Client: The target is an HTH arsR-type domain-containing protein from the Bacteroidota/Chlorobiota group.

Target sequence: MNSDKILFKLHAEVCNSMGHPIRLETVHLLKEAELSFSEIAELIGVGKSTLARHLSLMVSNGIIIQRKEGVNVYYKIASPKITTACALMREVLIERLKSNIDIIPNVD

Starting minibinder: DNEPLDEYMWYLFKMLNAHGLSEDSPVYQAAIDLADVIDNPDSSLDDVRSAFDNLKDLLAEYGIDSPAAKRIVRLFDRYFAENA

Structure prediction before any mutation:
Amino acid sequence: MNSDKILFKLHAEVCNSMGHPIRLETVHLLKEAELSFSEIAELIGVGKSTLARHLSLMVSNGIIIQRKEGVNVYYKIASPKITTACALMREVLIERLKSNIDIIPNVD
Amino acid sequence: DNEPLDEYMWYLFKMLNAHGLSEDSPVYQAAIDLADVIDNPDSSLDDVRSAFDNLKDLLAEYGIDSPAAKRIVRLFDRYFAENA
Repeated sequence: MNSDKILFKLHAEVCNSMGHPIRLETVHLLKEAELSFSEIAELIGVGKSTLARHLSLMVSNGIIIQRKEGVNVYYKIASPKITTACALMREVLIERLKSNIDIIPNVD
Repeated sequence: DNEPLDEYMWYLFKMLNAHGLSEDSPVYQAAIDLADVIDNPDSSLDDVRSAFDNLKDLLAEYGIDSPAAKRIVRLFDRYFAENA
């Protein structure tokens, strides 16, 4: 496998680690602040054991960083480039949805 | 924040990820099922134990016996003994 194919494979793994509604919402929440496990679970509205799956995967793939401060555990985004990339993809989606709504003029 | 089962599940998924297991694998799916049982407020201790026993059987079947896997099994076994 040449170096370009290896890079595409690794790139896909990073994208796949963000490709879930819970994980995308986590990135959005961590855009502005570090949050604890419980805070993320409450804000998203998911069970803590389910969130454990998603956060461990995101940590394993380098999307977020776990930080301990004494007995407290917090999560932060690993790079602001991650939040920028997710925001741009979200903007593309929103633009497509607005275009579809504008094309259907008799929708109440 | 320090619910013991939530913390054990975090270490469990971390261990599975370190083994390179895909979310589609039977072992990983058993871990997801366990997480669902733990998160369900109607689940009994026996329900959680049964879901964990299934995961434990699959770990053995797939030869996953690392020090991390053994530590996780010990944590769950202790939890069940202390809460029986």

Every structure and binding outcome here is a computed prediction, not a measurement.

What does the substitution I72V do to the binder?

Consultant: I72 sits in helix 4, with no lasting hold on the target. The candidate scores level with the starting design, which remains the incumbent. V72 is also out of contact, so the missing methyl group seems to matter little.

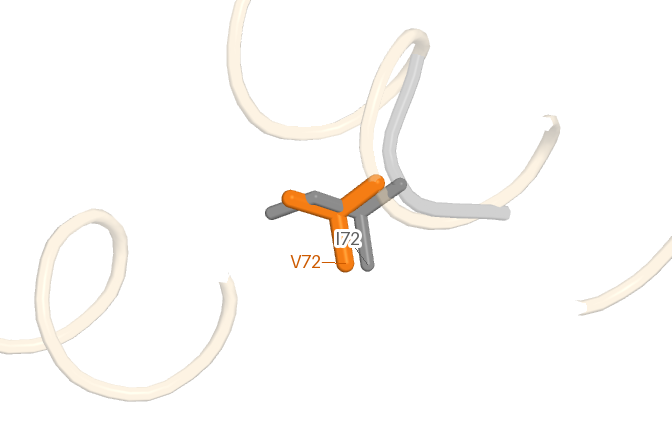
I72V, with no target residue near enough to draw; close-ups show old side chains in gray, new ones in orange and target residues in blue. Dashes in these pictures mark polar contacts in a single prediction; the text follows the consensus of the predictions, so the two can differ.

Client: And M9Q with E23L?

Consultant: M9, in helix 1, rests against the target's S49, while E23, in a loop, forms a salt bridge with the target's R53. This pair scores far below the incumbent, and no reliable bound structure emerges. Leucine cannot pair with arginine's charge, and glutamine is more polar than methionine; either could be responsible.

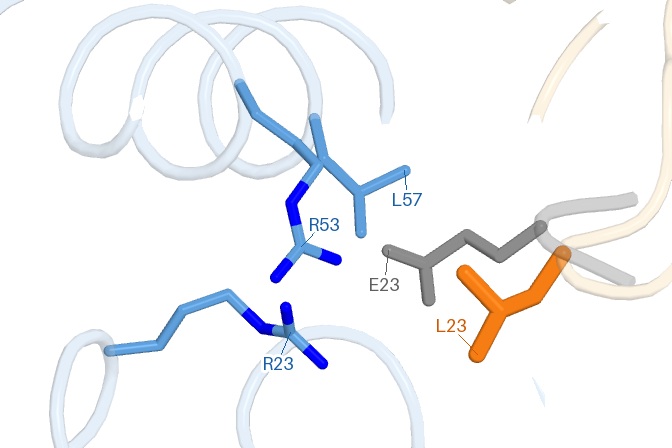
E23L, overlaid on the earlier design's pose, with target R23, R53 and L57.

Client: What about Y11K?

Consultant: Y11 is in helix 1 but makes no consistent contact with the target. The candidate scores above the incumbent and replaces it. K11 makes no consistent contact either, so the contacts leave the gain unexplained.

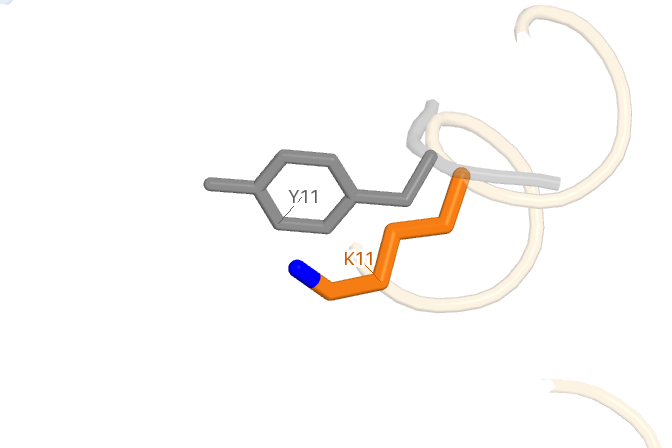
Y11K, with no target residue close enough to show.

Client: How does D36E fare?

Consultant: D36, in helix 2, only grazes the target's T50. The candidate scores on a par with the incumbent, which stays. E36 keeps the charge but loses that faint contact, which apparently contributes little.

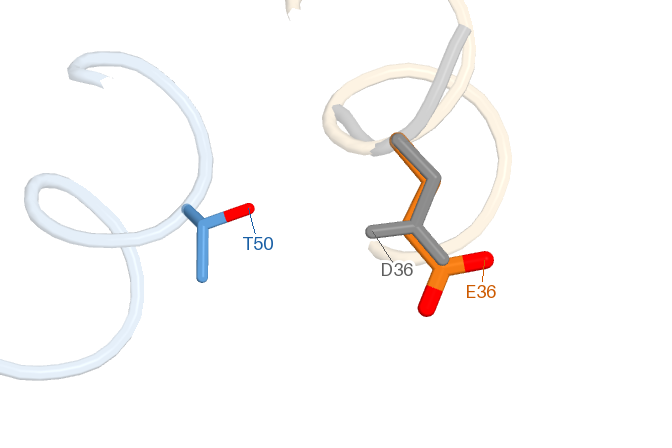
D36E beside target T50.

Client: Suppose F13W comes with A35S.

Consultant: F13, in helix 1, lies against the target's R53, and A35, in helix 2, against its S49. Together the substitutions score far below the incumbent. W13 reaches the target's A52 as well as R53, but S35 merely brushes S49 and T50. The binder's Y28 gains contact with R53, while its M9 and I38 leave S49 and its N17 loses a hydrogen bond to the target's S60. A bigger ring or an added hydroxyl may disturb a close fit.

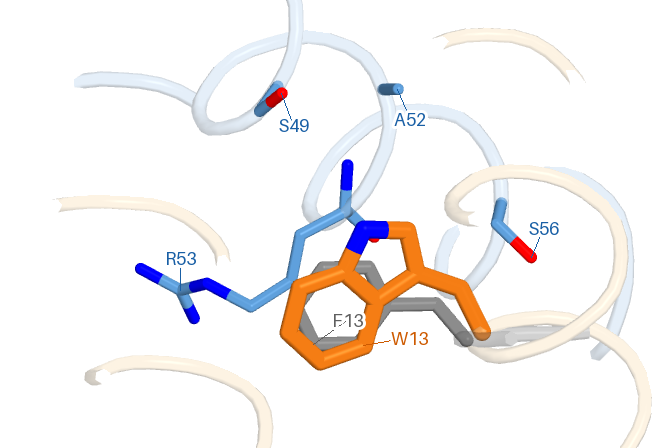
F13W with target S49, A52, R53 and S56.

Client: What happens with D6S and R74E?

Consultant: D6, in helix 1, leans on the target's K48; R74, in helix 4, is off the interface. This candidate scores above the incumbent, so both substitutions carry forward. S6 still meets K48, E74 stays out of contact, and the binder's D39 gains a hydrogen bond to the target's S49. A smaller residue at 6 might let the helices settle, or the charge reversal at 74 might suit this basic patch from afar. Their effects cannot be separated.

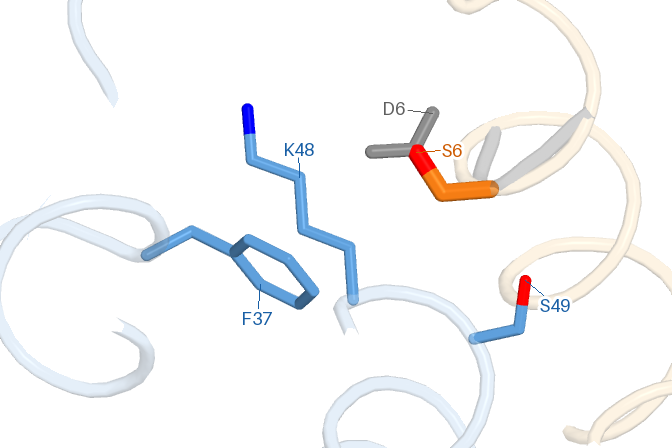
D6S with target F37, K48 and S49.

Client: And E3D with W10M?

Consultant: Both are in helix 1. E3 has no regular partner, whereas W10 covers the target's A52, L55, S56 and Y75. The result scores about even with the incumbent and is set aside. D3 skims the target's K48, and M10 meets its F37, A52 and S56. The binder's K14 gains a hydrogen bond to the target's Q66, but N17 and E23 lose the target's L57, and E23 also loses a salt bridge to the target's R23. Methionine seems a workable stand-in for the ring.

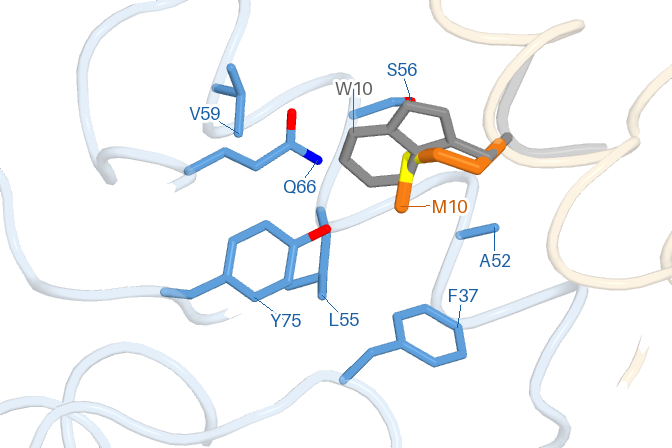
W10M with target F37, A52, L55, S56, V59, Q66 and Y75.

Client: What if F13W is paired with M9L?

Consultant: In the incumbent, F13 contacts the target's A52 and R53, and M9 its S49. The candidate scores far below it, with no dependable binding arrangement. Tryptophan is common to two large drops, which suggests crowding at 13, though branched leucine could also fit poorly at 9.

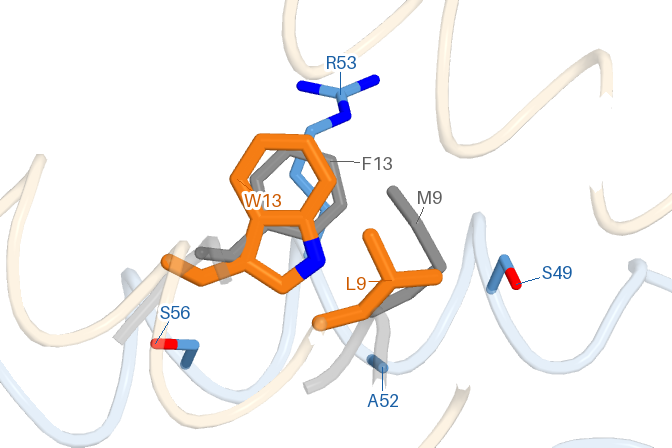
F13W and M9L with target S49, A52, R53 and S56.

Client: How about F13E alone?

Consultant: That removes the ring lying across the target's A52 and R53. It scores far below the incumbent, and the binder has no convincing placement. Glutamate might seem a natural partner for arginine, but this spot probably needs a flat, nonpolar face against the arginine side chain.

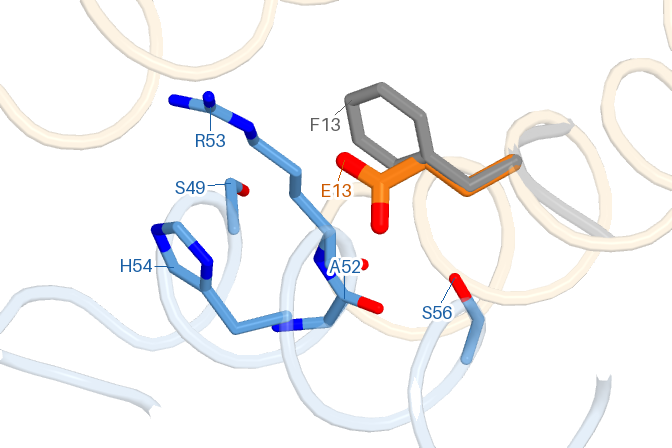
F13E, superposed on the earlier design's pose, with target S49, A52, R53, H54 and S56.

Client: And F13V with E23Q?

Consultant: Besides F13's contacts with the target's A52 and R53, this involves E23, which bridges to the target's R23 and R53 and touches its L57. Far below the incumbent is where it scores, without a trustworthy complex. Valine offers less surface than the ring, and glutamine keeps glutamate's shape without its charge. Either loss could account for it.

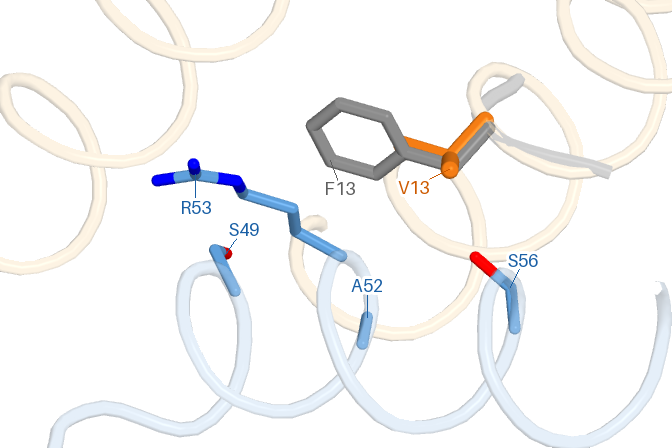
F13V, placed on the earlier design's pose, with target S49, A52, R53 and S56.

Client: What do K14H and E23H do?

Consultant: K14, in helix 1, has only glancing contact with the target's S56, while E23 pairs with its R23 and R53 beside L57. The candidate scores far below the incumbent. H14 lightly brushes the target's S56 and S60, and H23 keeps L57 but neither salt bridge. The binder's W10 picks up the target's V59, while N17 stops nestling against S60. The missing negative charge is a likely cause, though H14 may contribute.

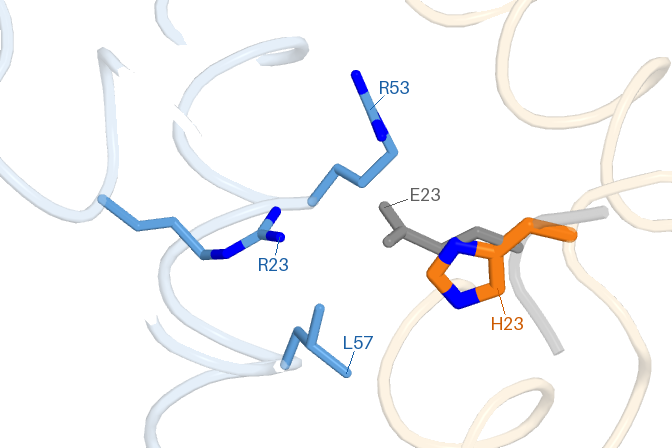
E23H with target R23, R53 and L57.

Client: What about F13M with E23S?

Consultant: Again these replace the ring on the target's A52 and R53 and the acid between its arginines. The pair scores far below the incumbent, and its bound position is uncertain. Methionine is nonpolar but not flat, and serine is short and neutral, so both may serve R53 poorly.

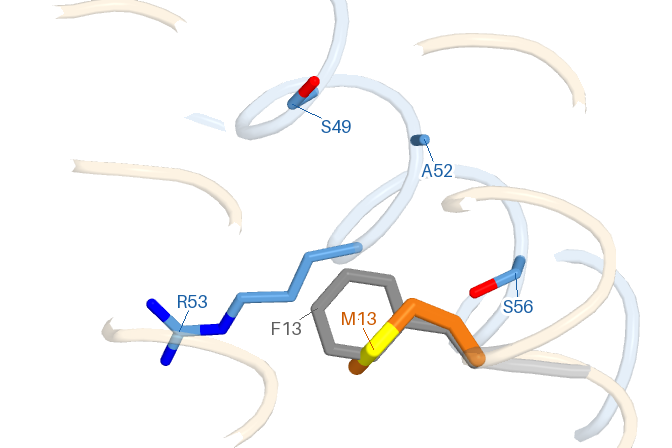
F13M, overlaid on the earlier design's pose, with target S49, A52, R53 and S56.

Client: And W10T with N17T?

Consultant: W10 spans the target's A52, L55, S56 and Y75. N17, also in helix 1, touches the target's L57 and S60 and hydrogen-bonds to S60. With both replaced, the design scores far below the incumbent and finds no clear docking position. Threonine may lack the reach for either job, and its branching is unfavorable in helices.

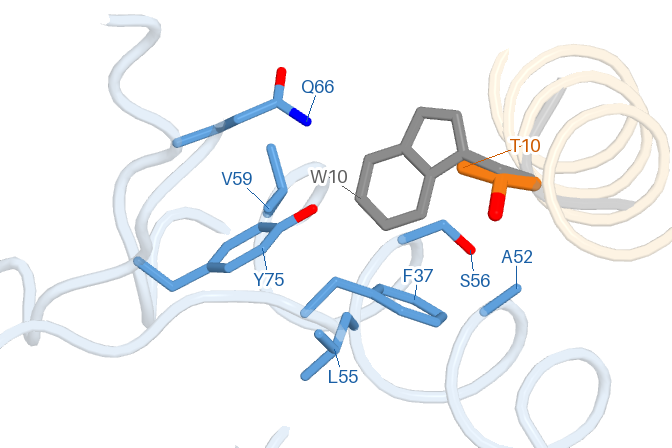
W10T, superposed on the earlier design's pose, with target F37, A52, L55, S56, V59, Q66 and Y75.

Client: How do M9V and A35Y fare?

Consultant: M9 and A35 flank the target's S49 from helices 1 and 2. This combination scores far below the incumbent, leaving no credible model of the complex. Tyrosine may be too bulky for alanine's space, and valine may not reach as methionine does; the blame cannot be divided.

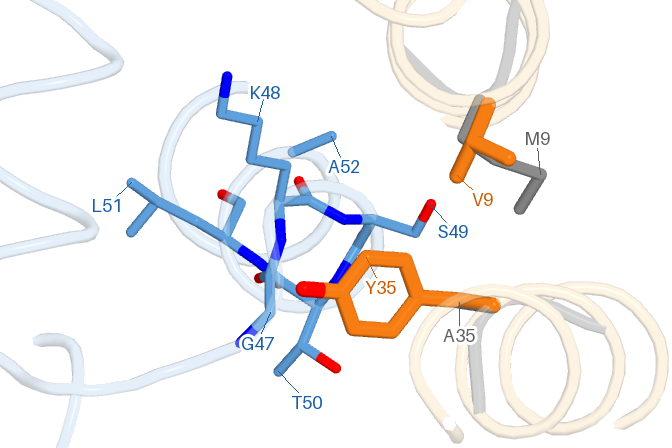
A35Y and M9V, placed on the earlier design's pose, with target G47, K48, S49, T50, L51 and A52.

Client: Suppose W10M comes with K14M.

Consultant: W10 lies over the target's A52, L55, S56 and Y75, and K14 just reaches its S56. The candidate scores above the incumbent and takes over. M10 keeps those partners, and M14 settles against the target's S56 and V59, although N17 loses the target's L57 and E23 its bridge to the target's R23. Since W10M made no difference alongside E3D, nonpolar contact with V59 is a plausible explanation, but K14M is untested alone.

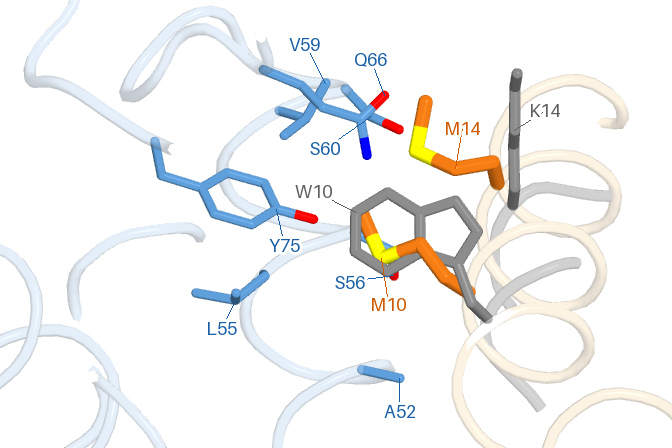
W10M and K14M with target A52, L55, S56, V59, S60, Q66 and Y75.

Client: What about S50A with D53E?

Consultant: The binder's S50 and D53 are in helix 3, clear of the target. The candidate scores much the same as the incumbent, which stays. Neither new side chain engages the target, so these mild changes probably leave the interface alone.

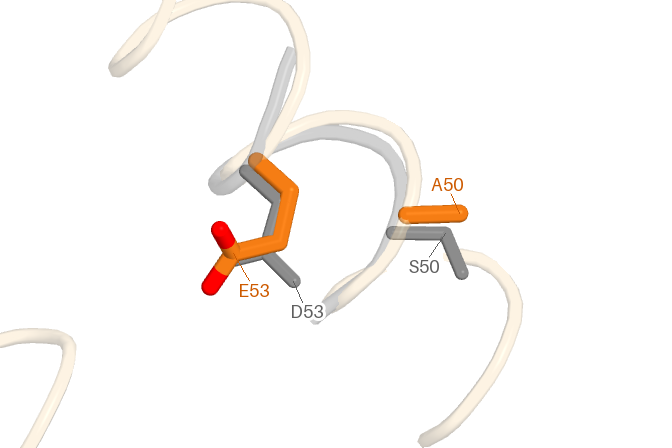
S50A and D53E, with no target residue near enough to draw.

Client: And L58A?

Consultant: L58, also in helix 3, has no stable contact with the target. This one scores neither above nor below the incumbent and is not kept. A58 stays out of contact; the binder's M10 adds the target's F37, to no apparent benefit.

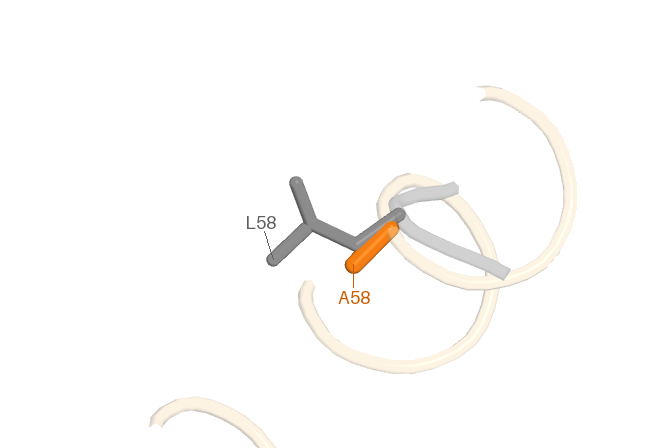
L58A, with no target residue close enough to show.

Client: Which design is best overall?

Consultant: The one carrying D6S, W10M, Y11K, K14M and R74E. It scores far above the starting design, and its interface is predicted with confidence.

Its sequence: DNEPLSEYMMKLFMMLNAHGLSEDSPVYQAAIDLADVIDNPDSSLDDVRSAFDNLKDLLAEYGIDSPAAKRIVELFDRYFAENA

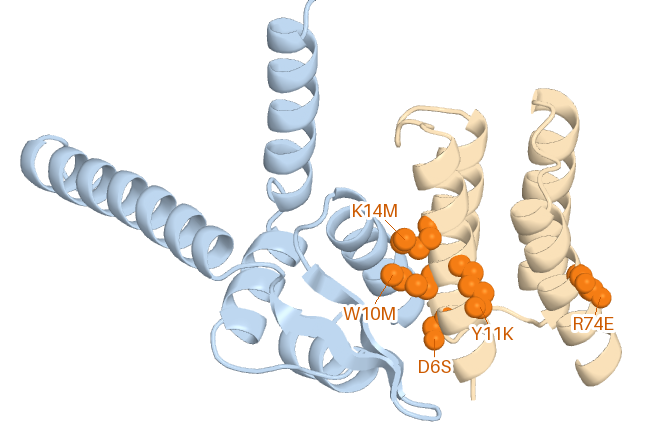
The whole final complex, with the target pale blue, the binder pale orange and side chains that differ from the start as orange spheres.

Client: So what does this target want from a binder?

Consultant: The predictions favor helices 1 and 2 and the intervening loop gripping the target's helix from K48 to S60. The target's R53 is surrounded by the binder's F13, Y28, I32 and E23. Phenylalanine is favored at 13 and a negative charge at 23: every candidate replacing either scores far lower, though only F13E isolates a substitution.

Around the target's S49, the models place nonpolar M9 and I38 and small A35. The binder's D39, never varied, hydrogen-bonds to the backbone of the target's K48 through T50 and to the S49 and T50 side chains.

Position 10 appears to need a sizable nonpolar residue, methionine or tryptophan, over the target's A52, L55 and Y75. Methionine at 14 covers the target's V59, and polar N17 hydrogen-bonds to its S56 and S60. The binder's E3 and S6 meet the target's K48. Lysine is favored over tyrosine at 11 for unclear reasons, despite ending up near the like charge of the target's K68.

The predictions argue against replacing F13 or removing the charge at 23 and, more tentatively, against enlarging A35, swapping M9 or putting threonine at both 10 and 17.